Researcher: What is the target, and where does the binder sit on it?

Modeller: It is the flagellar protein FliT from Saccharospirillaceae, or possibly one domain of it. The binder, a nanobody, is modelled against the helix at the start of the chain and a neighbouring helical patch.

Researcher: The target sequence is: MKASDRLQIEYDLMTELTACEEQALDAIGRADWVALAGLATELDRIAGNINQAMAKGFHSPDVASKLQRLLELYQKALLQAQGANEALKQQEKDLLQQRSDIATQAPPKDSSSET

The starting nanobody is: QVQLQESGGGLEQAGDSLRLSCAASGLTISGYSMGWFRQAPGKEREFVAYIDDSGDDTYYTNSVKGRFTISRDNAKNTVYLQMNSLKPEDTAVYYCARSDPELVSISERFYDYWGQGTQVTVSS

Predicted structure:
């Protein structure tokens, strides 16, 4: 692989990883879990590009380190999103129990004496 | 004393040309790759251009491609950066650096010897 080709590949990959990191930090800061889910697709695409480059003999400790850091950031964000989802599921479970309790004790609507 | 020394910086007008030199003493550039980096005020140092040990393979960041030319003269132990069509955005301290030819990268951490830098200022 020519040095110029390797440098172009490294530059392009580092640019993509940096943009993805910035988007991930922004999504985390806004608790935007939909945007965070979209970043998983972007990470898969970037990882595929890295794998294609490695098949051509490309190696870069900086690309590998940046990818590792970004995957760690995403895993941390995923734990935050799972925690929020688990809290919502518990709230839904509690509300459904509350709804069930009220339905078994409430008089039927059509039996109301006030009409 | 081992040293890379940049020279040729100065104050230029937009559209002008300037040639930087980087002379090595106490170390050789023959058999090594060379690069130019720059650092604008308040910014991180950024990669500009690369030349391999033979001089045949060069690379330029997109912002300077077509305007800047890196070259080397191993007999004079010197690397050059020809800067044409200068823009105010080119204002920076310019550094030359040497790297092992097997450690090809845009990252400054793979360059083992650095000059002290030369200031280039481009006014509009």
């Amino acid at each position: 692989m020519k040095a110029s080709d390797r440098l172009q590949i490294e530059y392009d990959l580092m640019t993509e990883l940096t943009a993805c990191e910035e988007q991930a930090l922004d999504a985390i800061g806004r608790a935007d879990w939909v945007a965070l889910a979209g970043l998983a697709t972007e990470l898969d695409r970037i990882a595929g590009n890295i794998n294609q480059a490695m098949a051509k003999g490309f190696h870069s400790p900086d690309v590998a380190s940046k990818l590792q850091r970004l995957l760690e950031l995403y895993q941390k964000a995923l734990l935050q999103a799972q925690g929020a989802n688990e809290a919502l599921k518990q709230q839904e479970k509690d509300l459904l129990q509350q709804r069930s309790d009220i339905a078994t004790q409430a008089p039927p609507k059509d039996s109301s004496s006030e009409t | 004393q081992v040293q890379l020394q940049e020279s040729g910086g100065g104050l230029e007008q937009a559209g002008d040309s300037l040639r930087l030199s980087c002379a090595a003493s106490g170390l050789t550039i023959s058999g090594y790759s060379m690069g130019w980096f720059r650092q604008a005020p308040g910014k991180e140092r950024e990669f500009v251009a690369y030349i391999d040990d033979s001089g045949d393979d060069t690379y330029y960041t997109n912002s300077v491609k077509g305007r800047f030319t890196i070259s080397r003269d191993n007999a004079k132990n010197t690397v050059y950066l020809q800067m044409n069509s200068l823009k105010p955005e080119d204002t920076a301290v310019y550094y030359c650096a040497r790297s092992d030819p097997e450690l090809v990268s845009i990252s400054e951490r793979f360059y083992d010897y650095w000059g002290q830098g030369t200031q280039v200022t481009v006014s509009s």

How do they meet?

Modeller: The structures and outcomes here are all predictions, with no measurements behind them. Numbering runs sequentially along each chain, without an antibody scheme. In the binder's CDR2, Y50 and Y59 flank target L7, while D57 hydrogen-bonds to target A3 and S4. In CDR3, V104, S105 and I106 follow the target helix as far as Y11, S107 and R109 engage target D62, and F110 rests on target P61.

Researcher: What is the expected affinity change for the binder's F110Y mutant?

Modeller: A predicted increase. This CDR3 ring gains a hydroxyl and now only grazes target P61 and D62, while binder framework residue T61 comes against target Y11. A shift in seating may help, though the local contacts don't explain the gain. Y110 joins the running best.

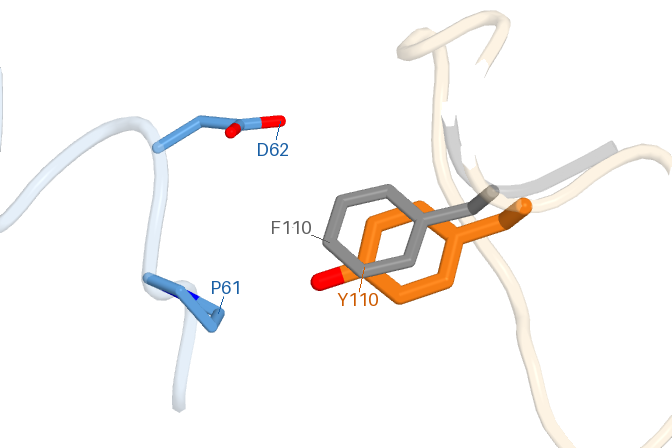
F110Y beside target P61 and D62, with the old side chain gray, the new one orange and target residues blue. Only one of the repeated predictions is pictured each time, with dashes for its possible hydrogen bonds; the text follows the consensus of the predictions, so the two can differ.

Researcher: How does T58N alter the interaction with the target?

Modeller: The predicted interaction is essentially unaltered. Threonine and asparagine both just brush target S4 from CDR2, so T58 stays.

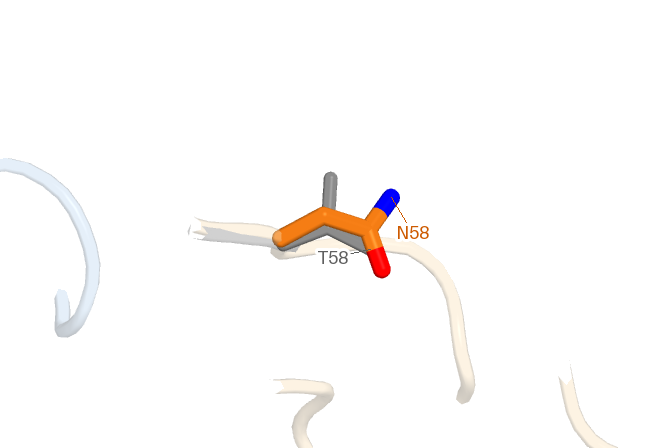
The T58N substitution, with no target residue near enough to draw.

Researcher: Does S107F with Y111W give the target a stronger partner than the running best?

Modeller: Yes, a stronger one is predicted. In CDR3, S107 hydrogen-bonds to target D62, whereas phenylalanine spreads across target E10, M14 and D62. Binder Y110 now lies against D62 and hydrogen-bonds to it, although binder D57 loses its bond to target A3 and V104 its packing with target A3 and R6. Neither residue at 111 holds a target contact. Covering the nonpolar methionine plausibly helps, but the credit belongs to the pair, and both are carried forward.

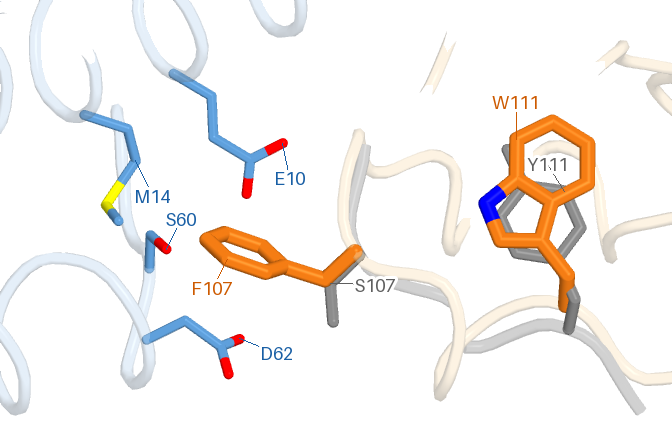
S107F and Y111W with target E10, M14, S60 and D62.

Researcher: How would S54T change the binder's engagement with the target?

Modeller: Modelled engagement is about the same. This CDR2 position makes no lasting contact with or without the extra methyl group, and S54 remains.

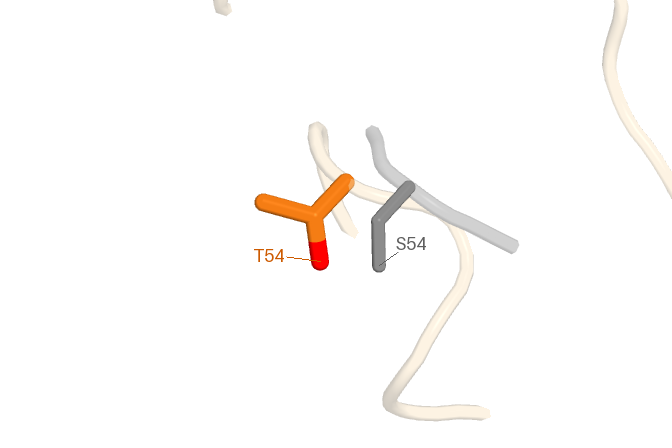
The S54T substitution, with no target residue in drawing range.

Researcher: What affinity change is expected from L103D with R109G?

Modeller: None to speak of is predicted. Position 103 in CDR3 has no stable target contact either way. Glycine removes the salt bridge from binder R109 to target D62, so that bridge seems dispensable, at least in this pairing. Neither substitution is kept.

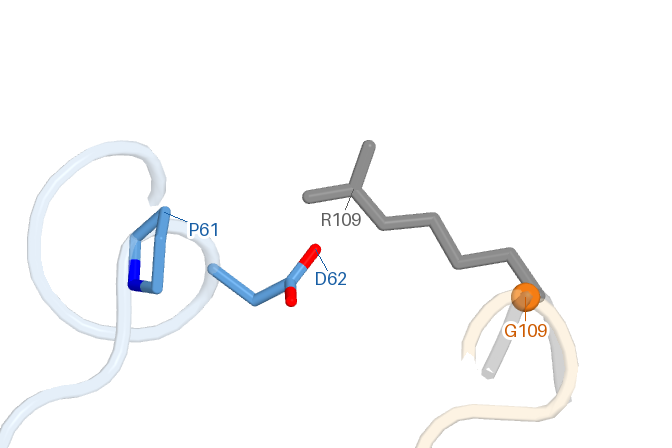
R109G beside target P61 and D62.

Researcher: How do F107I and Y110F together alter the interaction?

Modeller: The computed interaction is greatly diminished. Isoleucine still meets target E10 and D62 but misses M14, and F110, lacking the hydroxyl, loses the hydrogen bond to D62. Binder D57 and V104 recover contacts near the start of the target helix, apparently without compensating. Either substitution could be responsible, and both are dropped.

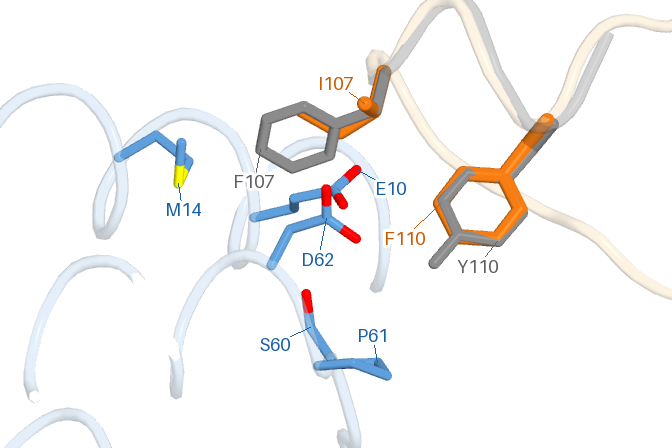
F107I and Y110F with target E10, M14, S60, P61 and D62.

Researcher: Would Y59D with Y110N make a stronger partner?

Modeller: No, a far weaker one, by prediction. Binder Y59 lies along target S4, L7 and Q8, while the short aspartate reaches only S4. Asparagine at 110 loses the hydrogen bond to target D62. New contacts appear, including a salt bridge from binder D57 to target K2, but they seem a poor exchange for what the tyrosines supply. The running best stands.

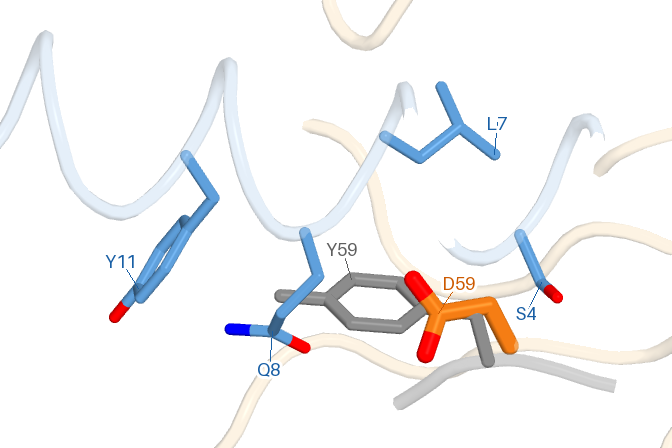
Y59D beside target S4, L7, Q8 and Y11.

Researcher: How would I106L with F107W change engagement?

Modeller: It weakens in the model. Leucine contacts target L7 in place of M14, and the backbone hydrogen bond from 106 to target E10 disappears. So do binder S105's bond to E10 and binder T61's contact with target Y11. Tryptophan keeps M14 and hydrogen-bonds to target E10 and D62, yet the pair may unseat this part of CDR3. Neither is retained.

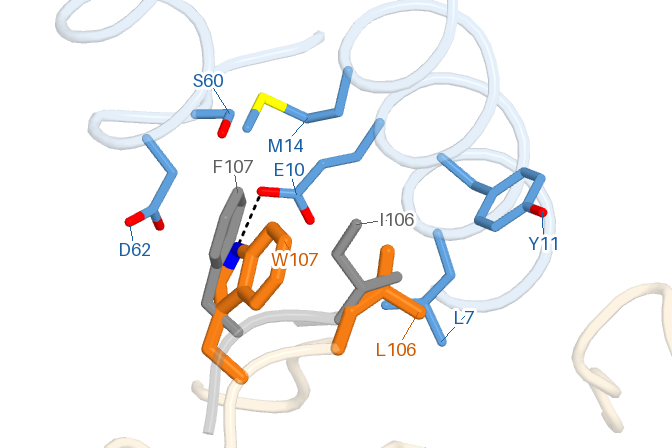
I106L and F107W with target L7, E10, Y11, M14, S60 and D62.

Researcher: What is the expected affinity change for Y50F with I106D?

Modeller: A large predicted decrease. The mutant cannot be placed reliably, so its contacts are unknown. Binder Y50, against target A3 and L7, loses its hydroxyl, while I106, against target E10, Y11 and M14, becomes charged. An acid beside E10 and nonpolar surface is a plausible problem, though the pair leaves that unproven. Both are discarded.

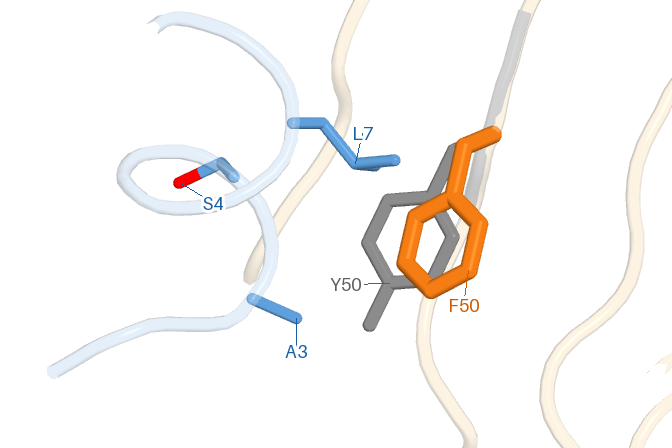
Y50F, with the mutant laid onto the earlier design's pose, beside target A3, S4 and L7.

Researcher: How is the interaction altered by T58M with F107S?

Modeller: It is predicted to diminish. Methionine, like threonine, only skims target S4. Serine at 107 regains its hydrogen bond to target D62 but gives up E10 and M14, and binder Y110 loses its hold on D62. The contacts point toward 107 as the cause, without isolating it. The running best is unchanged.

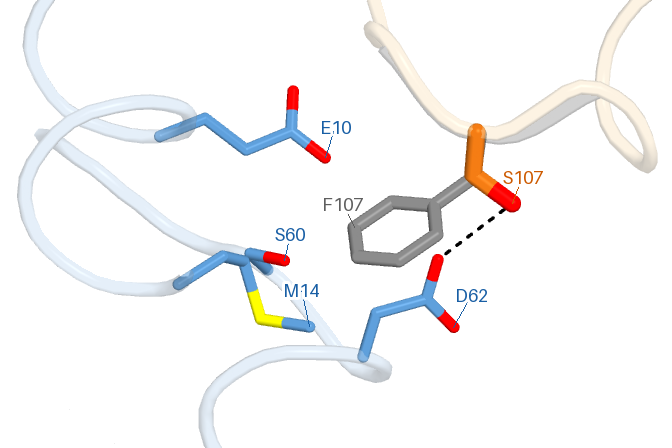
F107S beside target E10, M14, S60 and D62.

Researcher: Does S33A give the target a stronger partner?

Modeller: No, an equivalent one is predicted. This CDR1 position has no persistent target contact as serine or alanine, and serine stays.

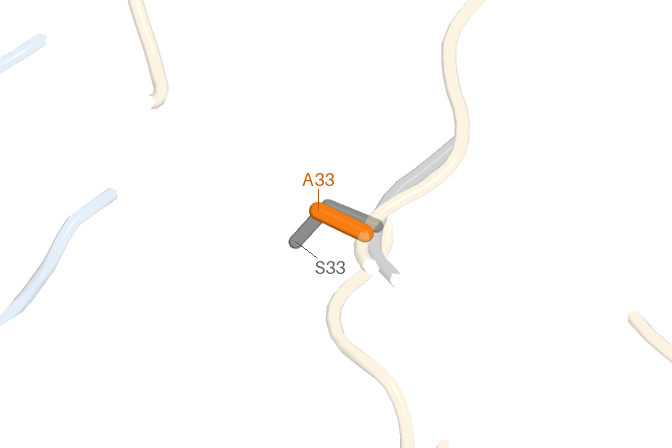
The S33A substitution, with no target residue close enough to show.

Researcher: What would Y50E with D57N do to engagement?

Modeller: Predicted engagement weakens sharply, and no dependable binding geometry emerges. In CDR2, glutamate replaces a ring that covers nonpolar target A3 and L7, while asparagine removes the charge from the group bonding to target S4. Either could be costly, and neither is carried forward.

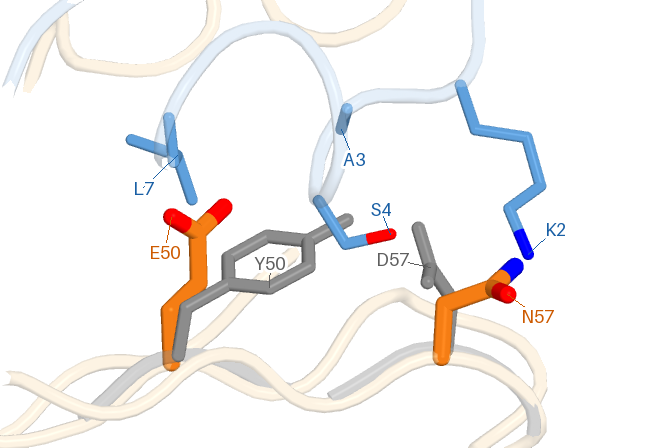
Y50E and D57N, with the mutant laid onto the earlier design's pose, beside target K2, A3, S4 and L7.

Researcher: What affinity change is expected for F107T?

Modeller: Hardly any is predicted. Threonine hydrogen-bonds to target D62 and sits against it, but leaves E10 and M14. Binder Y110 and T61 lose their contacts, while binder I106 gains target L7 and R109 settles against target P61 and D62. Those gains may compensate, so a ring at 107 is not essential. F107 nevertheless stays.

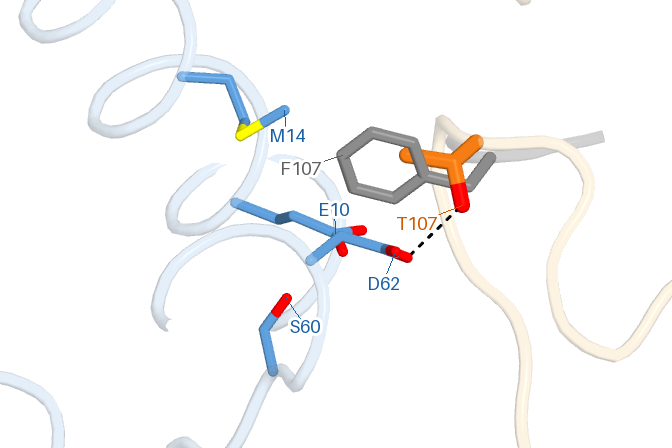
F107T beside target E10, M14, S60 and D62.

Researcher: How does R109I alter the interaction?

Modeller: It is severely diminished in the prediction, with no trustworthy placement of the binder. Isoleucine cannot form the salt bridge to target D62, but the glycine mutant also lacks it and fares about as well as the running best. Perhaps a branched, nonpolar side chain disturbs CDR3 here. R109 is retained.

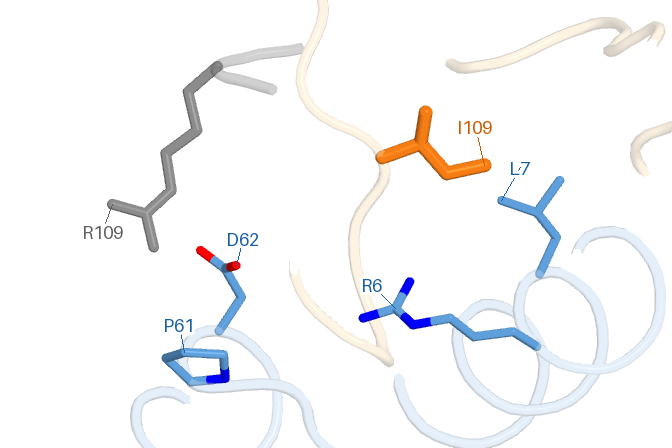
R109I, with the mutant laid onto the earlier design's pose, beside target R6, L7, P61 and D62.

Researcher: Is the I106T mutant a stronger partner than the running best?

Modeller: No, it is modelled as weaker. Threonine keeps the backbone hydrogen bond to target E10 and also bonds through its side chain, but loses isoleucine's close fit against E10, Y11 and M14. Binder T61 leaves Y11 too. Nonpolar coverage seems worth more here than added hydrogen bonding, and I106 stays.

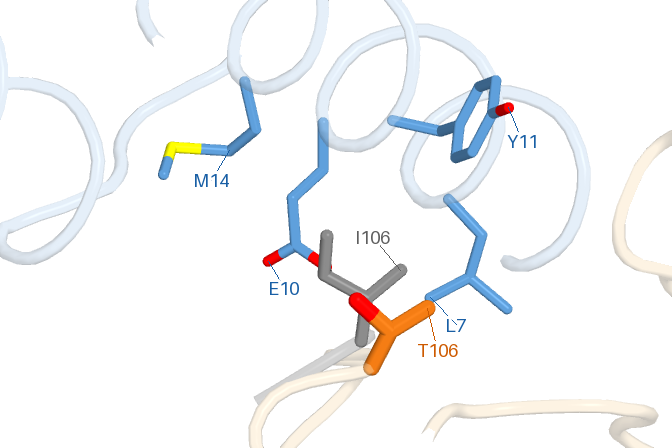
I106T beside target L7, E10, Y11 and M14.

Researcher: How would V104A change engagement?

Modeller: It leaves computed engagement about level. Alanine loses target L7 but preserves the hydrogen bond to target R6, which comes from the binder's backbone. Binder F47 and I106 move against L7, possibly making up the difference. V104 remains.

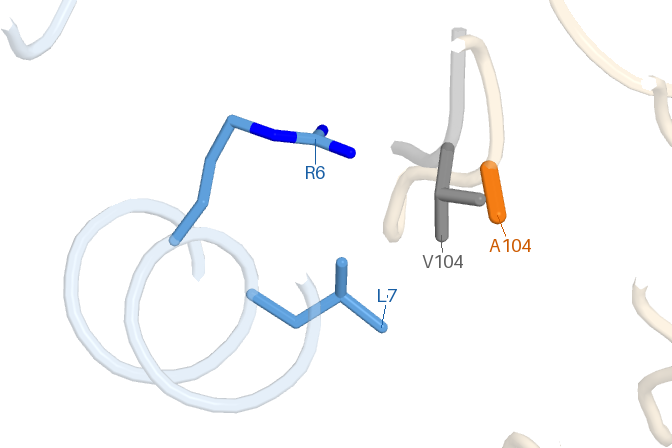
V104A beside target R6 and L7.

Researcher: What is the expected affinity change for D57W?

Modeller: A steep decrease is predicted. Aspartate hydrogen-bonds to both the backbone and side chain of target S4, near the start of a helix, where exposed amide groups generally suit a carboxylate. Tryptophan lies against S4 and L7 without those bonds, and binder Y50 loses target A3 while Y59 loses S4. Lost bonding and added bulk may both matter. D57 stays.

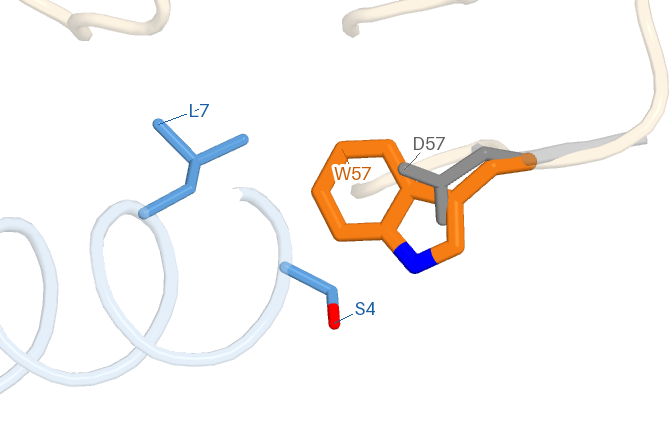
D57W, with the old binder laid onto the new pose, beside target S4 and L7.

Researcher: How does T58S alter the interaction?

Modeller: The modelled interaction is much the same. Serine makes only glancing contact with target S4, like the other residues tried here, and is not adopted.

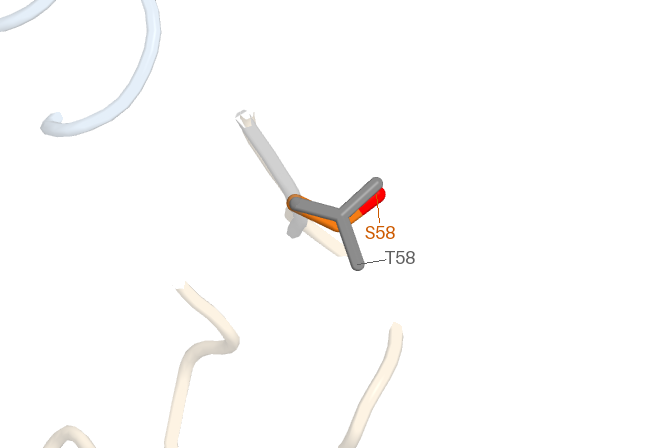
The T58S substitution, with no target residue near enough to appear.

Researcher: Does D57E with V104L give the target a stronger partner?

Modeller: No, a weaker one is expected. Glutamate retains the hydrogen bonds to target S4, and leucine keeps target R6 and L7 while adding A3. The contacts don't explain the decline, and neither substitution is kept.

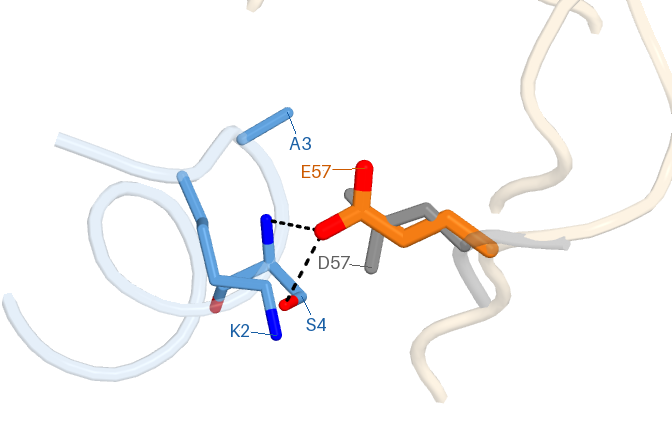
D57E beside target K2, A3 and S4.

Researcher: Which design is best overall?

Modeller: The one carrying S107F, F110Y and Y111W. It is predicted to bind far better than the start, with moderate confidence in its interface. Its sequence is: QVQLQESGGGLEQAGDSLRLSCAASGLTISGYSMGWFRQAPGKEREFVAYIDDSGDDTYYTNSVKGRFTISRDNAKNTVYLQMNSLKPEDTAVYYCARSDPELVSIFERYWDYWGQGTQVTVSS

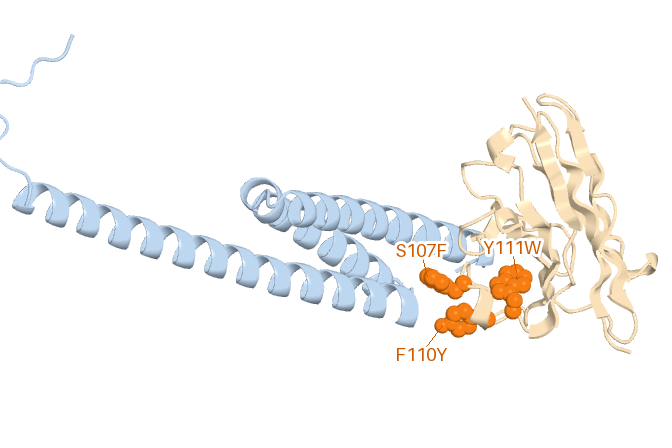
The whole final complex, with the target pale blue, the binder pale orange and side chains that differ from the start as orange spheres.

Researcher: What does this target want from a binder?

Modeller: In CDR2, the predictions favor a short acid, D57, bonding to target S4, with the rings of Y50 and Y59 around target L7. In CDR3, they favor backbone hydrogen bonds from 104 to target R6 and from 106 to target E10, with S105 also bonding to E10 and a nonpolar isoleucine at 106 covering target Y11 and M14. Near target D62, they favor tyrosine at binder 110 and either phenylalanine or threonine at 107.

They disfavor tryptophan at 57, threonine at 106 and isoleucine at 109, each seen alone. Acids at 50, 59 or 106 also look risky, although that evidence comes only from paired substitutions. Small changes at 33, 54 and 58, or trimming 104 to alanine, make little predicted difference.